Antibody Design Against a Barstar Domain from Catonella

An aspartate on a helix, flanked by glutamates and glutamines, marks the site studied here on a barstar (barnase inhibitor) domain-containing protein from Catonella. The binder is an antibody Fv. All structures are predicted, and each outcome comes from comparing modelled interfaces, not from measurement.

Target, possibly one domain of the protein: MYTKYFDLKRRAVSMEEIVIDCGEMATKAMAHSYLEGVFNLEEDSITDTDTLLEYLLSIEDSTEITFEDVDLLEINLGEYGQEILDTFEQAEQSNENIKLV

Starting Fv: VH: EVQLVESGGDLVKPGGSLKLSCAASGFTINKYSMSWVRQTPDKRLEWVATIRAKFGLIYYPDTVKGRFTISRDNAKNTLYLQMSSLKSEDTAMYYCTRSQPLEYPSPRVFAYWGQGTSVTVSS VL: NIMMTQSPSSLAVSAGEKVTMNCKSSQSLLSEDIGKNALAWYQQKPGQSPKLLIYWASTRYSGVPDRFTGSGSGTDFTLTISSVQTEDLAVYYCHQYLSYSNRTFGGGTKLEIK

Predicted complex (target, then binder):
């Protein structure tokens, strides 16, 4: 009973852990390519923050996302860096499967 | 229902310090961008500080940078503004504000406002 | 530093009249990547906190009456009240939010009802 109960609970919660190194996103093109690689997406799947949001809202597995050196995103990309952060914040609020750590 | 209640406004002398508090209810404070906006006696509005939702990045205008510190205590659901090296031009009504609910693209607006707390810097 | 200039500084009209007030920015408020103008309007009635009316230049915030219309683009923006009500007595502020680090208000337009 105990082991079976824990197995069912664990099967109901699958957890992905993603680490995003903001230093890898030095330009818009590098940011899109990097995020495609991090999320195992096809080339040209992310072309702007709208397509990024669309993908993040589609995530069904419980996913924890950690940003490293998050300051670099705005330093390197300016307003677009702010939009990327806005997109992940909105995704966390709209998709229960996403947790920003 | 969303409520923001500011406190801690007082009369202080130039060069003094003051810490303002904003008790938030009806929402989780780190899920929205939180800001301080002040209104001076001539009725002008000035943005003073912002802290981003989960990422916690902090922004100040040059007029207060280095003198004011925005912070939050997520466990208490409370926003703070630590003010130091106060000047007479810091005299204002200080409002706590929150961003609006989820929307894409997200506007950087002040959607919810408290009633304000009054700060007077005078000798 | 984006300067926001509002005109007129004050005006008085009779209830039922149409009112137009202007806001001009020192540089374009068009967000390059979003394709929208980062401009909001706020209403502050006597003794009250400001309230959001309009964002993205022309999008009405929830609960705002249809008589309030925002328009304009680039550097020139307008708030129009199609038929002023007595409860519209307030100061109206425009506000630009092109980035988190650079957000400024206009000086306000005071609307009085005769």
């Amino acid at each position: 009973m105990y082991t079976k109960y824990f197995d069912l609970k664990r099967r109901a919660v699958s957890m992905e852990e993603i680490v995003i190194d903001c230093g890898e996103m030095a330009t818009k093109a590098m940011a899109h390519s990097y995020l495609e690689g991090v999320f195992n997406l096809e080339e040209d799947s992310i072309t702007d923050t709208d397509t990024l949001l669309e993908y993040l809202l589609s995530i069904e597995d419980s996913t924890e996302i950690t940003f490293e050196d998050v300051d670099l995103l705005e330093i390197n990309l300016g307003e677009y860096g702010q939009e990327i952060l806005d997109t992940f914040e909105q995704a966390e609020q709209s998709n229960e499967n996403i947790k920003l750590v | 229902e969303v409520q923001l209640v500011e406190s801690g406004g007082d009369l202080v002398k130039p060069g003094g310090s003051l810490k303002l508090s904003c008790a938030a209810s009806g929402f989780t404070i780190n899920k929205y961008s939180m800001s301080w906006v002040r209104q001076t006696p001539d009725k002008r509005l000035e943005w003073v500080a912002t802290i981003r939702a989960k990422f916690g990045l902090i922004y100040y205008p040059d007029t207060v940078k280095g003198r004011f510190t925005i912070s939050r205590d997520n466990a208490k659901n409370t926003l703070y503004l630590q003010m130091s090296s106060l000047k007479s031009e810091d005299t204002a009504m200080y409002y706590c504000t929150r961003s609006q609910p989820l929307e894409y693209p997200s506007p950087r607006v002040f959607a919810y406002w408290g009633q304000g707390t009054s700060v007077t810097v005078s000798s | 530093n984006i300067m926001m200039t509002q005109s007129p500084s004050s005006l008085a009209v009779s209830a039922g009249e149409k009112v137009t007030m202007n806001c001009k920015s020192s540089q374009s408020l068009l967000s390059e990547d979003i394709g929208k103008n980062a401009l909001a309007w706020y209403q502050q009635k006597p003794g009250q906190s400001p309230k959001l009316l309009i964002y993205w230049a022309s999008t009405r915030y929830s609960g705002v009456p249809d008589r309030f219309t925002g328009s304009g683009s680039g550097t020139d923006f307008t708030l129009t009240i199609s038929s002023v009500q007595t409860e519209d007595l307030a100061v109206y502020y425009c506000h630009q939010y092109l980035s988190y680090s650079n957000r400024t208000f206009g000086g306000g337009t005071k609307l009085e009802i005769k």

Numbering is sequential along each chain. Antibody residues carry a VH or VL label, and the rest belong to the target. That aspartate, Asp86, initially meets VH Arg52, VH Arg108 and VL Tyr100.

Design 1. With VH Pro101→Phe in CDR-H3, computed binding goes up. The proline has no steady contact with the target, whereas the phenylalanine lies against Glu89, Gln90 and Gln93. Polar side chains have nonpolar stems, and covering them with a broad ring probably explains the gain. This design becomes the current lead.

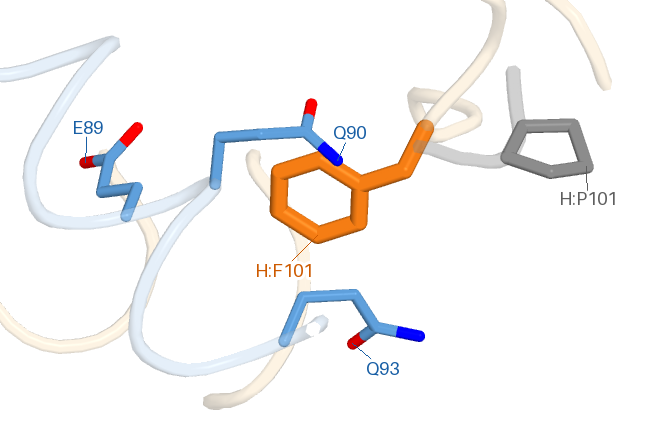
VH Pro101→Phe beside target Glu89, Gln90 and Gln93, with the old side chain gray, the new one orange and target residues blue. Dashes in these pictures mark polar contacts in a single prediction; the discussion ignores those that don't recur across predictions.

Design 2. Combining VH Ser33→Ala and VH Tyr104→His comes out ahead in the prediction. Neither residue at VH 33 steadily touches the target. At VH 104, the tyrosine hydrogen-bonds to Thr49 and Thr87, while the smaller histidine bonds to Asp50 and rests against Thr49, Asp50 and Leu53. Histidine may suit this acidic spot, but the two changes cannot be credited separately. Both are carried forward.

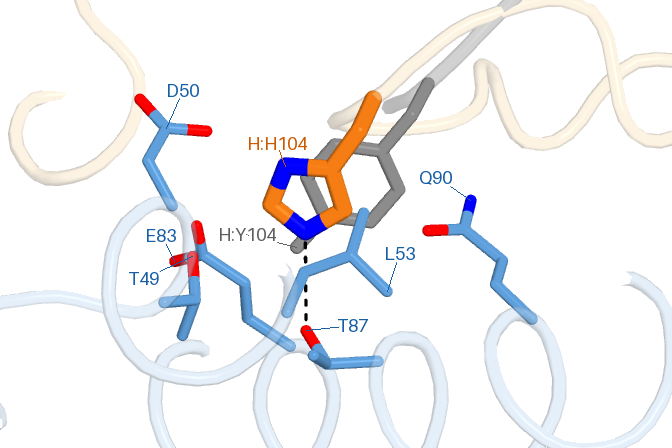
VH Tyr104→His among target Thr49, Asp50, Leu53, Thr87 and Gln90.

Design 3. VH Ser106→His raises computed binding. The serine only grazes Gln90, but the histidine reaches Asp86 and packs against it, and VL Tyr100 now does so too. Enclosing the aspartate more fully is a plausible source of the improvement. The change joins the current lead.

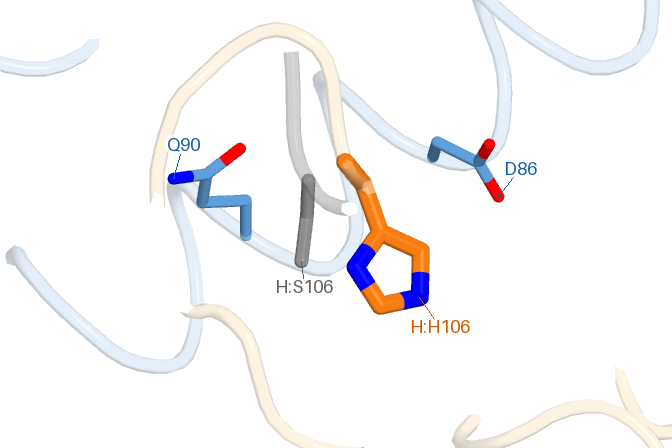
VH Ser106→His near target Asp86 and Gln90.

Design 4. After VH Arg108→Lys, computed binding holds about level. Lysine preserves the arginine's salt bridge to Asp86 and adds contact with Gln82, which suggests that either positive side chain can serve. The current lead keeps its arginine.

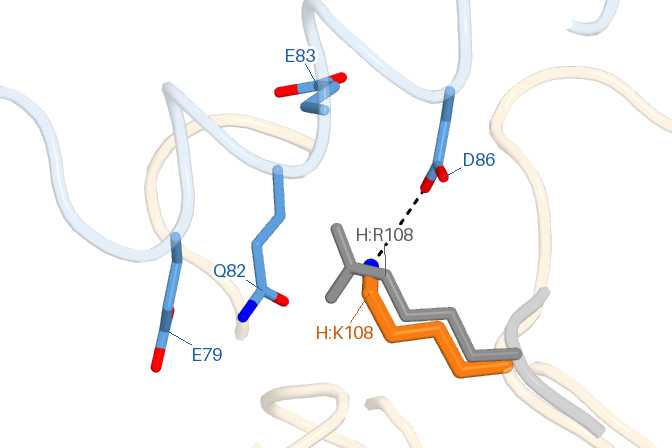
VH Arg108→Lys with target Glu79, Gln82, Glu83 and Asp86.

Design 5. The pair VH Ala53→Val and VL Asp33→Val comes out behind in the prediction. VH Val53 still touches Glu89 but lacks the alanine's backbone hydrogen bond to it, so the branched side chain may crowd the loop. VL Val33 stays against Tyr80 and removes a like charge near Glu83, yet gives up the salt bridge to Lys28. Either loss could be responsible, and neither change is kept.

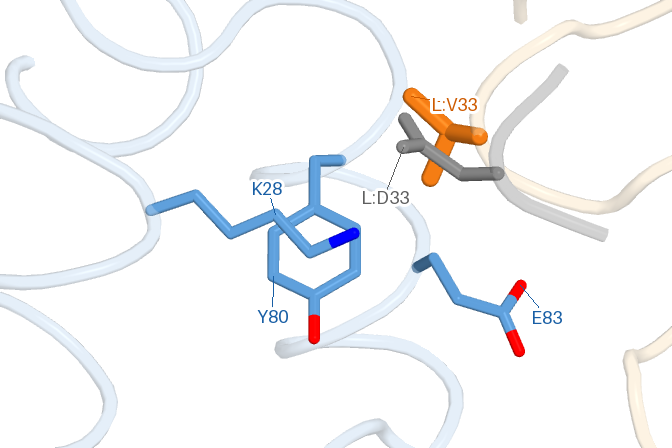
VL Asp33→Val beside target Lys28, Tyr80 and Glu83.

Design 6. When VH Phe101→Leu accompanies VL Tyr100→His, computed binding goes down sharply. Of the phenylalanine's three partners, leucine retains only Gln90. The histidine preserves the hydrogen bonds to Gln82 and Asp86 but no longer packs against the aspartate. Both smaller side chains cover less of the helix, a likely cost that cannot be apportioned between them. The current lead stands.

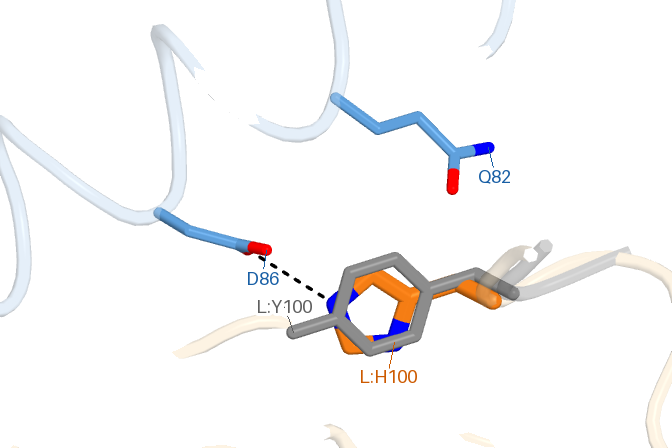
VL Tyr100→His with target Gln82 and Asp86.

Design 7. Together, VH Tyr32→Phe and VH Glu103→Thr put the design far behind in the prediction. Removing the tyrosine hydroxyl ends a hydrogen bond to Gln93, although the ring stays in contact. The glutamate only brushes Gln90, and the threonine has no steady partner. Nearby, VH Phe101 loses Glu89 and VH His104 loses Thr49 and Asp50, hinting that CDR-H3 shifts. Which change matters more is unresolved, and both are dropped.

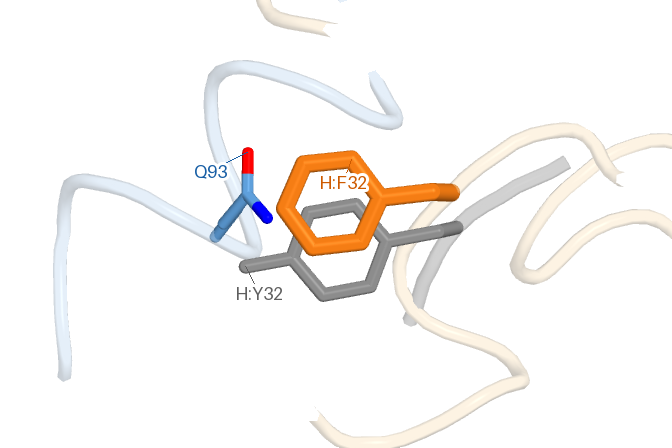
VH Tyr32→Phe next to target Gln93.

Design 8. VL Tyr100→Lys lowers computed binding. Lysine still lies against Gln82, but its backbone hydrogen bond moves from there to Glu79, and the tyrosine's packing and hydrogen bond with Asp86 both disappear. Even on this acidic surface, a flexible positive side chain seems a poor substitute for a well-placed ring and hydroxyl. The tyrosine stays.

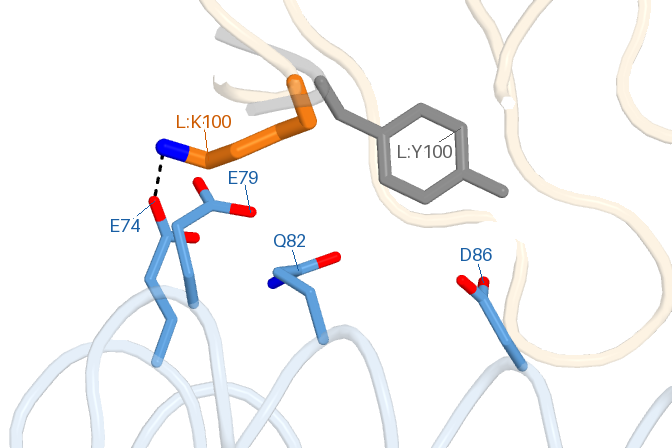
VL Tyr100→Lys among target Glu74, Glu79, Gln82 and Asp86.

Design 9. Computed binding goes down with VH His104→Gly and VH His106→Asn. Glycine makes a backbone hydrogen bond to Gln90 but has no side chain to reach Thr49, Asp50 or Leu53. The asparagine leaves Asp86 and scarcely meets Gln90. The result agrees with design 3, though it does not isolate either histidine. The current lead retains both.

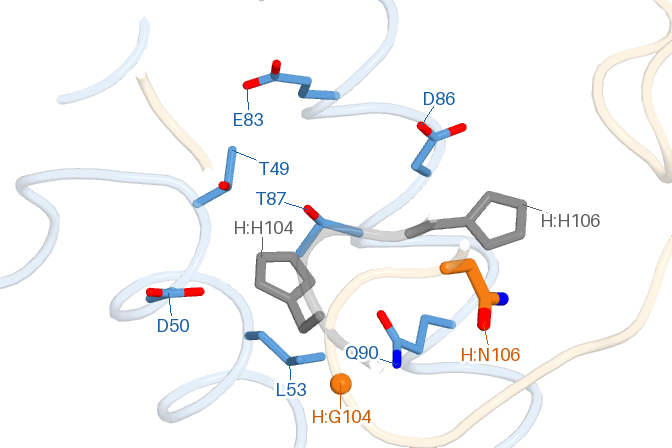
VH His104→Gly and VH His106→Asn with target Thr49, Asp50, Leu53, Asp86 and Gln90.

Design 10. VL Ser101→Leu leaves the prediction essentially unchanged. The serine makes only glancing contact with Glu74 and Gln82, and the leucine only with Gln82. This position appears too peripheral for the extra nonpolar bulk to matter, and the change is not adopted.

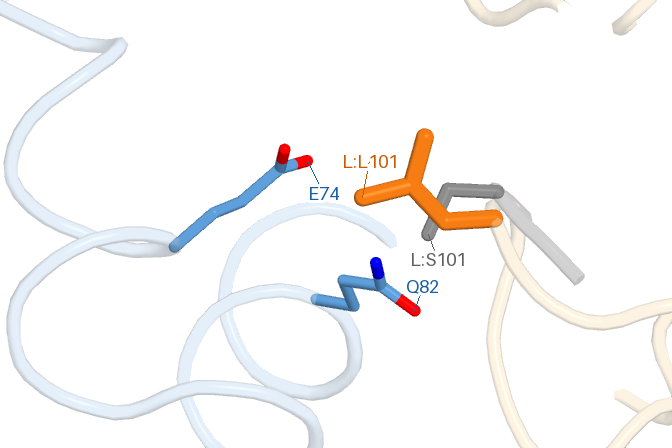
VL Ser101→Leu near target Glu74 and Gln82.

Design 11. A design carrying VH Leu57→Arg comes out behind in the prediction. Arginine keeps the leucine's contact with Val70 and adds salt bridges to Asp71 and Glu74, so its contacts do not explain the decline. Exposed salt bridges may simply repay too little of the cost of displacing water and fixing a long side chain. Leucine remains.

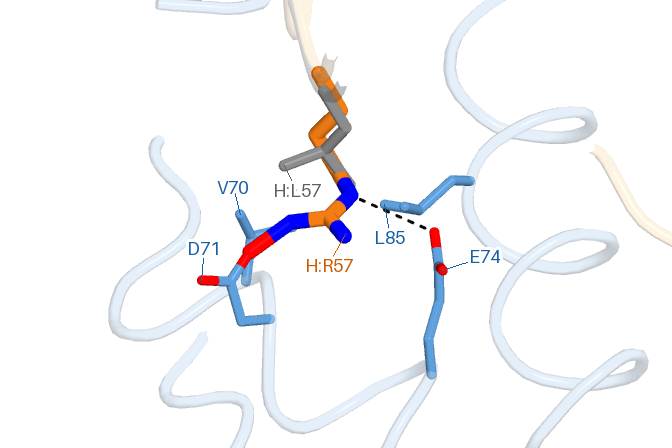
VH Leu57→Arg with target Val70, Asp71, Glu74 and Leu85.

Design 12. A large fall in computed binding follows VH Arg52→Val with VH Phe101→Arg. VH Arg52 forms salt bridges to Asp86 and Glu89, hydrogen-bonds to the Gln82 backbone and lies against Leu85, whereas the short valine hardly reaches the two acids. The new VH Arg101 finds no steady partner in place of the ring's three. Both losses plausibly contribute, and the pair is discarded.

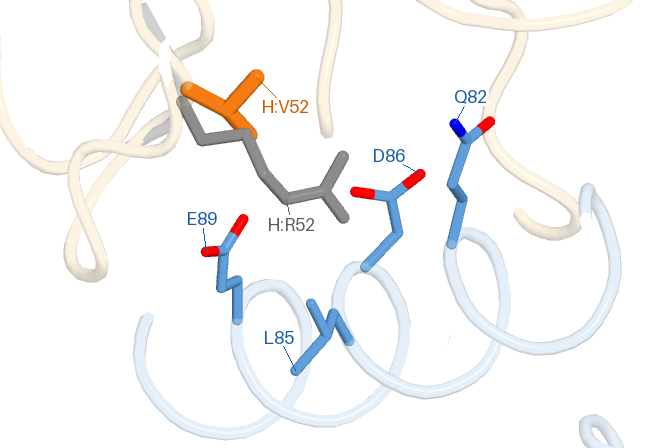
VH Arg52→Val facing target Gln82, Leu85, Asp86 and Glu89.

Design 13. With VH Arg108→Pro, computed binding goes down. The salt bridge to Asp86 vanishes, and proline makes no lasting contact. Since lysine is tolerated in design 4, the positive charge is probably what counts, although proline may also constrain the loop. The current lead is unchanged.

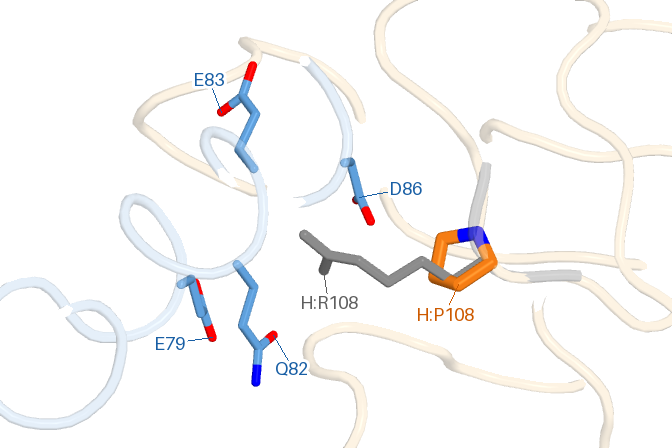
VH Arg108→Pro with target Glu79, Gln82, Glu83 and Asp86.

Design 14. VH Phe55→His comes out behind in the prediction. The phenylalanine nestles among Phe67, Val70, Leu85, Phe88, Glu89 and Leu100, a mostly hydrophobic pocket. Histidine keeps only Phe67 and hydrogen-bonds to the Val101 backbone. A smaller, polar ring appears ill suited to these surroundings, and phenylalanine is retained.

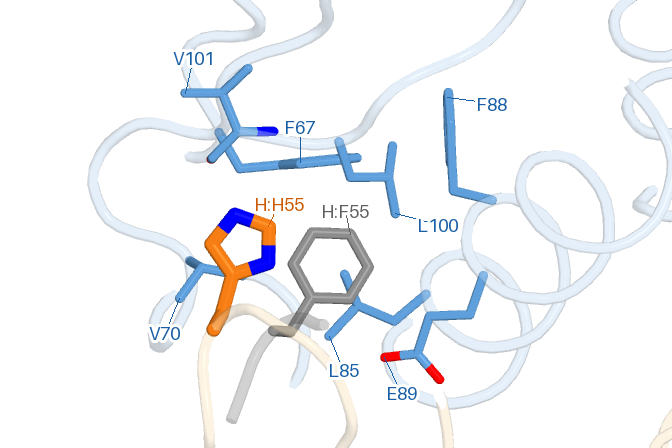
VH Phe55→His with target Phe67, Val70, Leu85, Phe88, Glu89, Leu100 and Val101.

Design 15. For VL Ser31→Arg, computed binding stays much the same. Where serine just skims Glu79, arginine forms salt bridges to Glu79 and Glu83. In the same loop, however, VL Asp33 loses its bridge to Lys28 and VL Ile34 lifts off Glu83. Gains and losses may cancel, and the current lead keeps its serine.

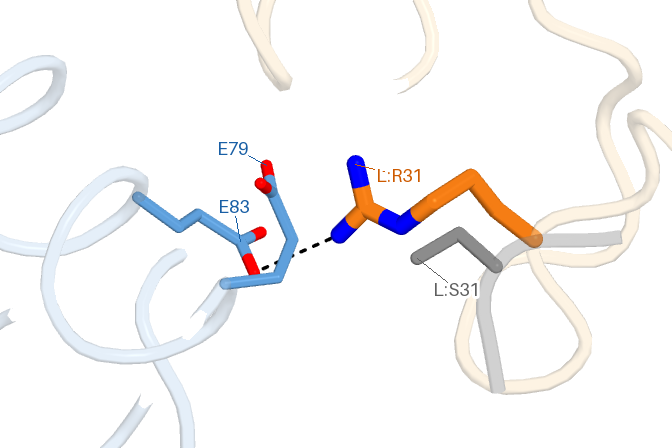
VL Ser31→Arg beside target Glu79 and Glu83.

Design 16. VH Arg52→Leu sends computed binding down steeply. Leucine makes only marginal contact with Leu85 and Glu89, and both salt bridges and the hydrogen bond to Gln82 are gone. Unlike design 12, this one isolates the arginine, whose reach and charge seem central to the interface. The change is not kept.

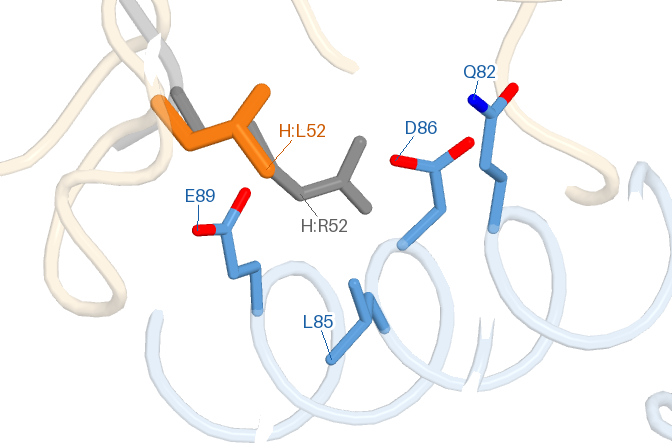
VH Arg52→Leu facing target Gln82, Leu85, Asp86 and Glu89.

The best design overall is design 3, which carries VH Ser33→Ala, Pro101→Phe, Tyr104→His and Ser106→His. It comes out far ahead of the starting Fv in the prediction, and its interface is modelled with confidence.

Final Fv: VH: EVQLVESGGDLVKPGGSLKLSCAASGFTINKYAMSWVRQTPDKRLEWVATIRAKFGLIYYPDTVKGRFTISRDNAKNTLYLQMSSLKSEDTAMYYCTRSQFLEHPHPRVFAYWGQGTSVTVSS VL: NIMMTQSPSSLAVSAGEKVTMNCKSSQSLLSEDIGKNALAWYQQKPGQSPKLLIYWASTRYSGVPDRFTGSGSGTDFTLTISSVQTEDLAVYYCHQYLSYSNRTFGGGTKLEIK

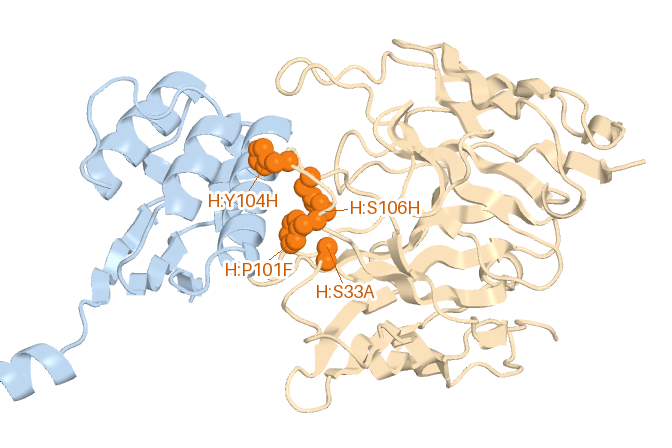
The final complex, with the target pale blue, the binder pale orange and side chains that differ from the start as orange spheres.

The predictions favor a binder that grips the target helix from Gln82 to Gln93 with well-placed charges and rings. The acids Asp86 and Glu89 call for arginine at VH 52, supported at Asp86 by arginine or lysine at VH 108, histidine at VH 106 and tyrosine at VL 100. Phenylalanine suits both VH 55, in the hydrophobic pocket, and VH 101, across Glu89, Gln90 and Gln93. Histidine at VH 104 and tyrosine at VH 32 supply hydrogen bonds to Asp50 and Gln93, though neither is tested alone.

The predictions disfavor removing the charges that meet Asp86, putting a polar ring in the pocket, and shrinking the rings that cover the helix. Nor do they reward positive charge merely because the target is acidic: adding it brings no computed gain at VL 31 and a loss at VH 57 or VL 100.